Mutational analysis of a minibinder against holo-[acyl-carrier-protein] synthase

The target is holo-[acyl-carrier-protein] synthase from Nitrospirota.

Target sequence: MVLHQGIDIVNIPKFTEFCVRHAAAMDDIFTANEIASSKEYRRSADRLAGRFAAKEACLKALGIGFTGSSAFGVLKQVEIKNKPSGKPEITLHGFVMSVCKRKNINGFNVSISHSGDYAVSMVTLTEE

Starting binder sequence: MSRRLRRRVARLLYRIMQGDMQDFLFELMDLVYRAKEGEISEEELEREIEELRRRFIEYIRRR

Folding the sequences together gives this model.
């Protein structure tokens, strides 16, 4: 068993400022479900920043670069949902899912935390 | 955006992401979207990316 790990930290005001300036980027980075469900959260900017951190942590764990006509579209392929308990979980799509299949990665674990102006995420991927 | 320029953006994004240089990440993302939105041309984007790359390399040397 091999573990692949990635960690990322995001400054929430800087991330939020980017999203305000470039509203179109939201649809490139996030799924419709991620956007809609984040709006249901009282501190939606915190949730979006945490999901962004998780997406980056996942790509770092996989060693994946950015591809395609949308420079950031690969981030959308790492979808973050929350269980009823509030625990985050990862769903993979497209190219990112195919990379995991080629590498025999079948375990996907994510944690997200917030403090002050920062969101942090750690992703652990399990290769069998 | 041209194929060559997309590759340069992708390579720089990868290096910045691996280095955990979030401020440079948001600068690069901003440039890319300004170009997509027509605020700057592809020629301007290329010049700004090269300048960002130089600043990034200088920054990591100082660490």
């Amino acid at each position: 068993m091999v573990l692949h790990q990635g960690i990322d930290i995001v400054n929430i005001p800087k991330f939020t400022e980017f999203c305000v300036r470039h509203a179109a980027a939201m649809d490139d980075i996030f799924t419709a479900n991620e956007i809609a469900s984040s709006k249901e959260y009282r501190r939606s900017a915190d949730r979006l920043a945490g999901r962004f951190a998780a997406k980056e942590a996942c790509l770092k764990a996989l060693g994946i670069g950015f591809t395609g006509s949308s420079a950031f579209g690969v981030l959308k392929q790492v979808e973050i949902k929350n269980k009823p308990s509030g625990k985050p979980e990862i769903t993979l799509h497209g190219f990112v899912m195919s990379v995991c299949k080629r590498k025999n990665i079948n375990g996907f674990n994510v944690s997200i935390s917030h403090s002050g102006d920062y969101a942090v995420s750690m992703v652990t991927l399990t290769e069998e | 955006m041209s194929r060559r320029l997309r590759r340069r953006v992708a390579r720089l994004l990868y290096r910045i992401m691996q280095g955990d240089m979030q401020d440079f990440l948001f600068e690069l993302m901003d440039l890319v979207y300004r170009a997509k939105e027509g605020e700057i041309s592809e020629e301007e984007l290329e010049r700004e990316i090269e300048e960002l790359r130089r600043r990034f390399i200088e920054y990591i040397r100082r660490r």

All structures and outcomes described here are computational predictions about the binding interface, not measurements.

1. Within the binder, Y14P decreases predicted affinity for the target. The tyrosine, in the first helix, packs against target I64, whereas proline only grazes target G65 and F66. Proline also lacks the backbone NH that helical hydrogen bonding requires, which may add to the cost. The starting design remains the template.

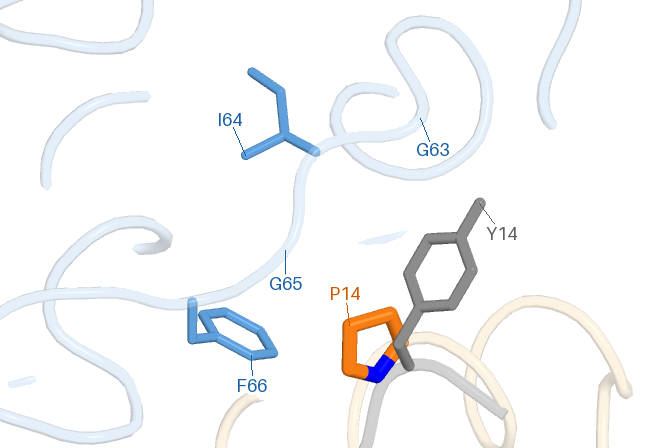
Binder Y14P beside target I64, G65 and F66, with the old side chain in gray, the new one in orange and target residues in blue. Only one of the repeated predictions is pictured each time, with dashes for its possible hydrogen bonds; the text follows the consensus of the predictions, so the two can differ.

2. Y14S+Y33M seems to enhance predicted affinity. S14 exchanges packing on target I64 for a hydrogen bond to the target's F66 backbone. In the second helix, M33 loses the tyrosine's contact with target D28, keeps the packing on F18, H22, A25 and F72, and adds A24. A flexible, nonpolar side chain plausibly suits this largely hydrophobic patch, but neither mutation can be credited alone. Both enter the template.

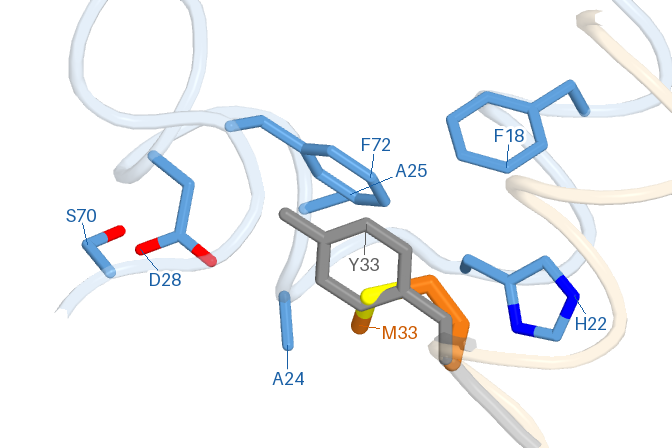
Binder Y33M among target F18, H22, A24, A25, D28 and F72.

3. With F26W on the binder, computed affinity roughly matches that of the template. Tryptophan retains this second-helix position's packing on target K14, F15 and F52 and also reaches F18. The site appears to accommodate the larger ring without rewarding it, and F26 is kept.

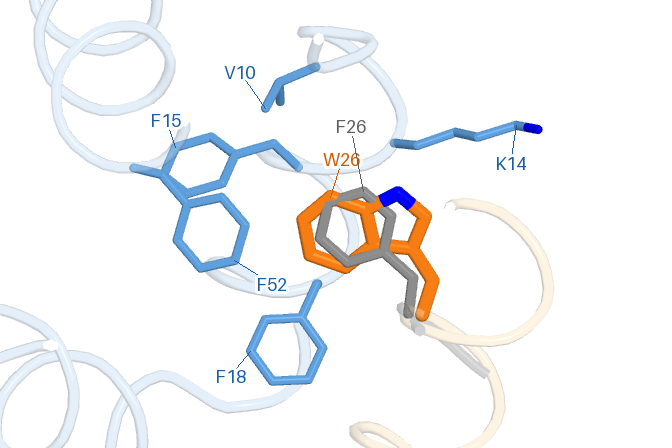
Binder F26W with target K14, F15, F18 and F52.

4. Relative to the template, D20E weakens the predicted association. D20, in the loop between the binder's helices, forms a salt bridge with target K60, while the longer glutamate hardly meets that lysine despite its equal charge. The contacts cannot say whether the lost bridge or a poorer fit in the loop is responsible. The mutation is discarded.

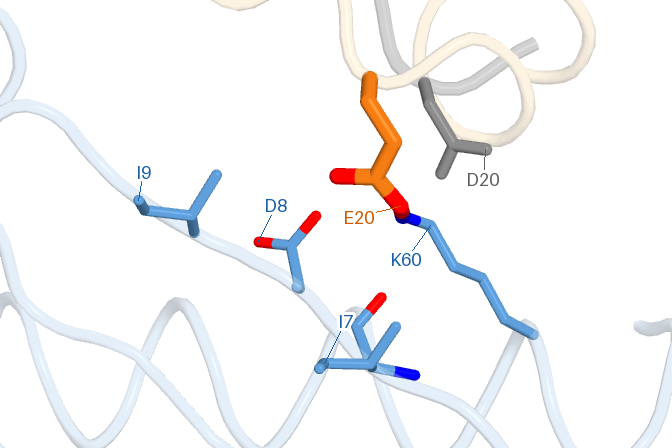
Binder D20E near target D8 and K60.

5. The A10Q mutation increases the binder's predicted affinity. Alanine, in the first helix, touches only target F66. Glutamine extends the packing to target T67 and A71 and hydrogen-bonds to the backbone of T67, G68, S70 and A71, while binder R6 gains contacts with target G68 and S69. The long amide probably succeeds by satisfying exposed backbone groups in this target loop. Q10 joins the template.

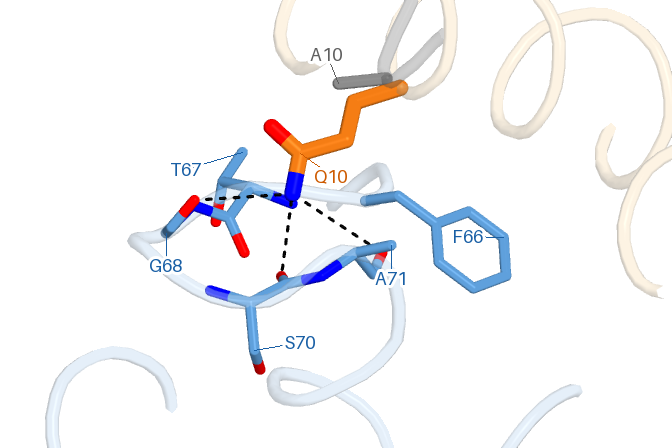
Binder A10Q against target F66, T67, G68, S70 and A71.

6. F26M seems to leave modelled affinity intact. Methionine still packs on target F15, F18 and F52, though not on K14. Elsewhere, binder M29 gains target I29 and binder L25 loses target F52. Together with step 3, this suggests that position 26 needs nonpolar bulk more than a particular ring. The template is unchanged.

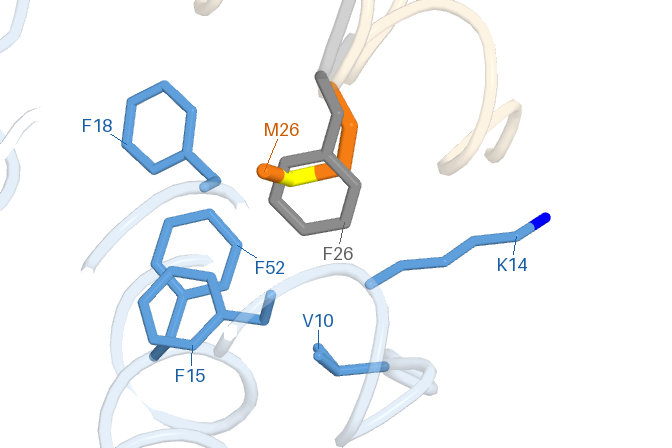
Binder F26M with target K14, F15, F18 and F52.

7. With L13N on the binder, predicted affinity falls far below that of the template. Leucine, in the first helix, packs on target F66 and F72. Asparagine gives this up for contact with target T67 and hydrogen bonds to the F66 and T67 backbone, and binder Q10 loses its packing on those two residues. The new polar bonds appear to be poor compensation for uncovering the aromatic rings, so L13 stays.

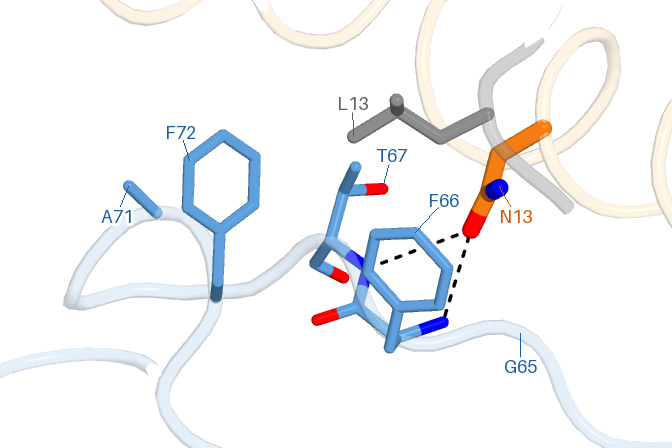
Binder L13N near target F66, T67 and F72.

8. Relative to the template, Q10K+Q22T weakens the computed association. K10 keeps most of the glutamine's contacts but not the hydrogen bond to the target's A71 backbone, and binder R6 lets go of target G68 and S69. In the second helix, T22 bonds to the backbone of target I9, where Q22 bonds to target E56. A looser hold on the target loop may explain the decline, but the mutations are not separated. Neither is retained.

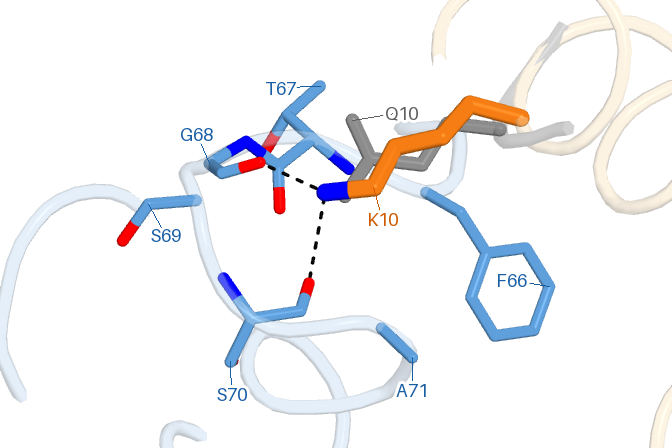
Binder Q10K along the target loop from F66 to A71.

9. Within the binder, D30T does not appreciably alter predicted affinity. The aspartate, in the second helix, forms a salt bridge with target R21 and a hydrogen bond with H22, whereas threonine merely brushes target F18 and H22. These polar contacts may be worth little because water competes for them. The template keeps D30.

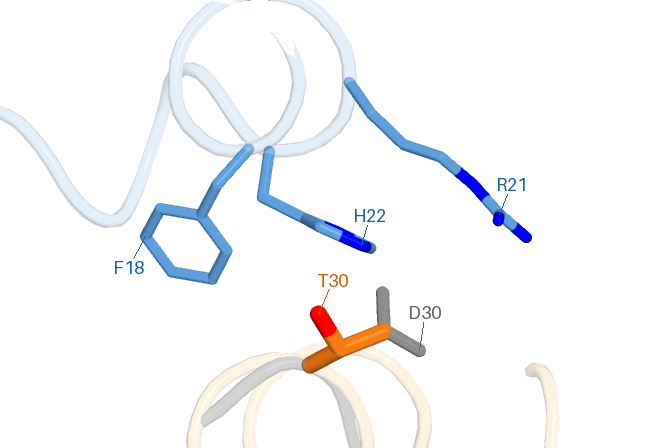
Binder D30T near target F18, R21 and H22.

10. Q22M seems to leave predicted affinity about where it was. Methionine replaces the hydrogen bond to target E56 with packing on V10, in a target strand. Polar and nonpolar contacts thus appear similarly useful at this position, and Q22 remains.

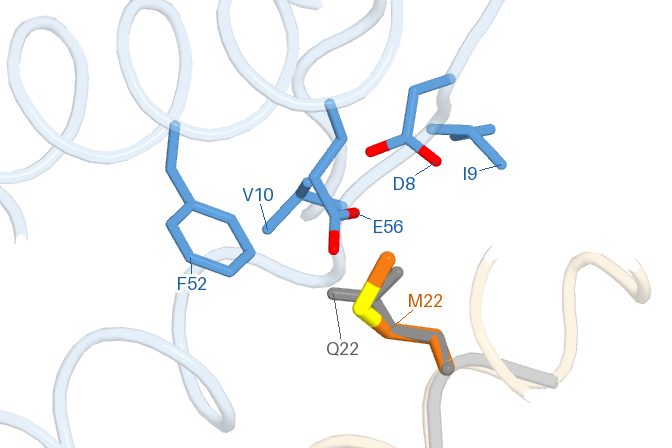
Binder Q22M near target V10 and E56.

11. With V32L on the binder, modelled affinity drops sharply relative to the template. Both side chains pack on target F72 from the second helix, so the local contacts do not explain the result. However, binder R6 and Q10 lose hydrogen bonds to the target backbone at G68 and at T67 and S70, respectively. The larger leucine may displace F72 and its loop. V32 is retained.

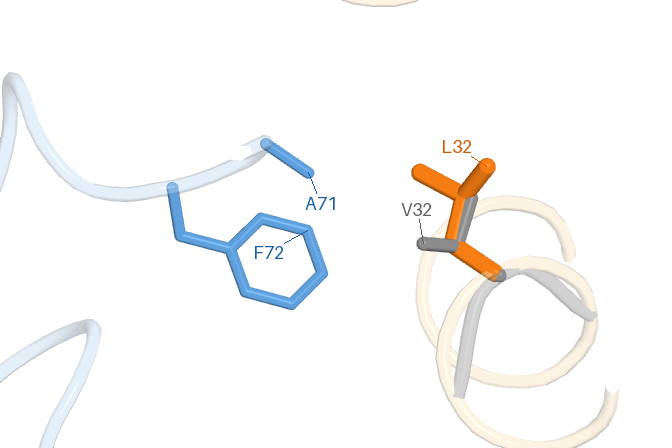
Binder V32L beside target A71 and F72.

12. Relative to the template, D20N+M29I weakens the predicted association. Neutral N20 removes the like-charge approach to target D8 and replaces the salt bridge to target K60 with a hydrogen bond. In the second helix, the shorter, branched isoleucine keeps target F18 and F72 but no longer reaches F52, and binder L25 and M33 also lose aromatic contacts. Thinner packing is a plausible cause, although either mutation could be responsible. Both are discarded.

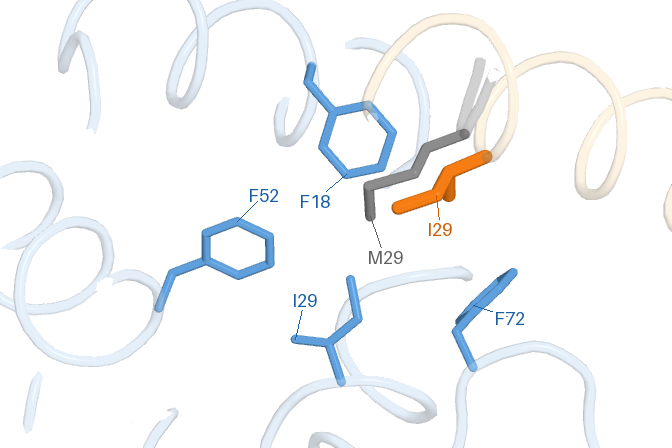
Binder M29I among target F18, F52 and F72.

13. The D30Y+E37Y combination greatly decreases the binder's predicted affinity. In the template, both second-helix carboxylates hydrogen-bond to target H22, and D30 also pairs with target R21. The variant cannot be placed on the target with confidence, so its contacts are unknown. Since D30T is tolerated, crowding by the rings or loss of E37 seems likelier than loss of D30's bonds alone. The template stands.

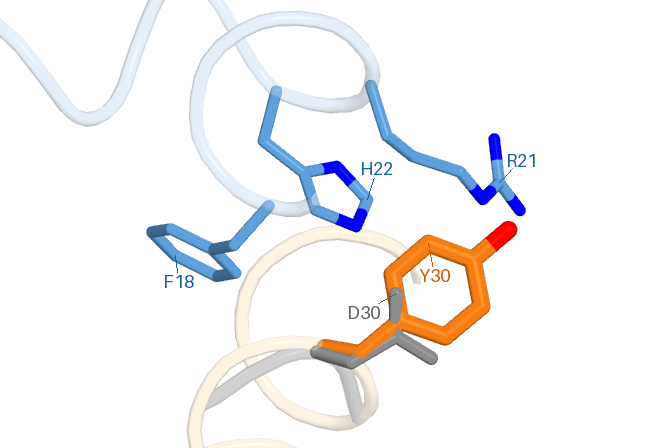
Binder D30Y near target F18, R21 and H22, with the variant laid onto the earlier design's pose.

14. S14N seems to diminish computed affinity. Asparagine preserves the hydrogen bond to the target's F66 backbone and adds packing on G65 and F66, so the contacts offer no clear explanation. Serine, which is kept, may simply fit better this close to the target's main chain.

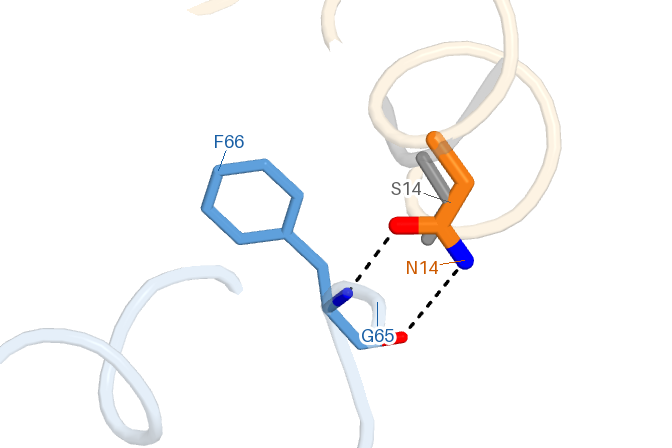
Binder S14N beside target G65 and F66.

15. With D20A on the binder, predicted affinity decreases relative to the template. Alanine removes both the like-charge approach to target D8 and the salt bridge to K60, which it scarcely touches. Binder L25 also loses its packing on target F66, perhaps through a shift around the binder's loop. The mutation is not carried forward.

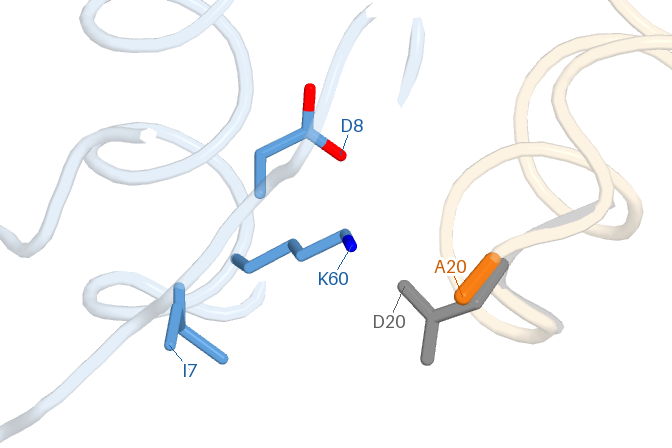
Binder D20A near target D8 and K60.

16. Relative to the template, D20G strengthens the predicted association. Like alanine, glycine gives up the salt bridge to target K60 and removes the charge near D8, so these changes cannot explain their opposite outcomes. Glycine can adopt backbone angles that strain other residues and may let the loop seat the helices better, which would also fit the results with glutamate and asparagine. G20 enters the template.

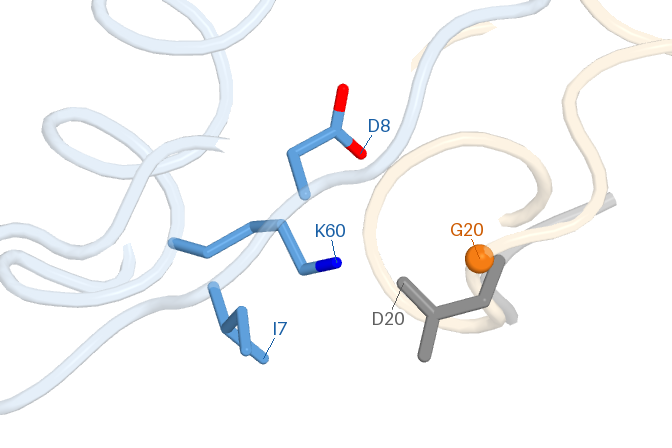
Binder D20G near target D8 and K60.

The best design overall is A10Q+Y14S+D20G+Y33M. Its predicted binding is far better than that of the starting design, and its interface is modelled with confidence.

Final binder sequence: MSRRLRRRVQRLLSRIMQGGMQDFLFELMDLVMRAKEGEISEEELEREIEELRRRFIEYIRRR

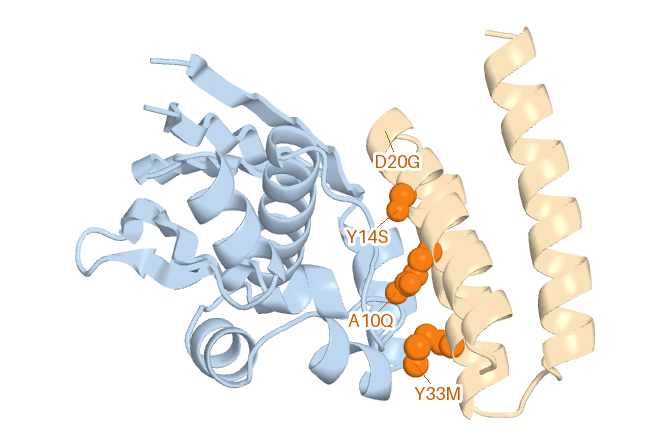
The final complex, with the target in pale blue, the binder in pale orange and the side chains that differ from the start as orange spheres.

The predictions favor a binder that covers the target's phenylalanines F15, F18, F52, F66 and F72 with well-fitted nonpolar side chains, supplied here by binder L13, M17, L25, F26, M29, V32 and M33. Position 26 accepts phenylalanine, tryptophan or methionine, whereas position 13 prefers leucine to a polar amide and position 32 prefers valine to the larger leucine. Along the target loop from F66 to A71, the predictions favor side chains that hydrogen-bond to the backbone: glutamine at binder position 10, supported by R6, and a small serine at 14. The preferences for S14 and M33 over the original tyrosines, and for M29 over isoleucine, rest on paired mutations.

In the binder's own loop, the predictions favor glycine at position 20, even at the cost of a salt bridge to target K60. Positions 22 and 30 are more permissive, tolerating methionine and threonine, respectively. The substitutions to avoid are asparagine at 13, leucine at 32, proline or asparagine at 14, glutamate or alanine at 20, and tyrosines at 30 and 37 together.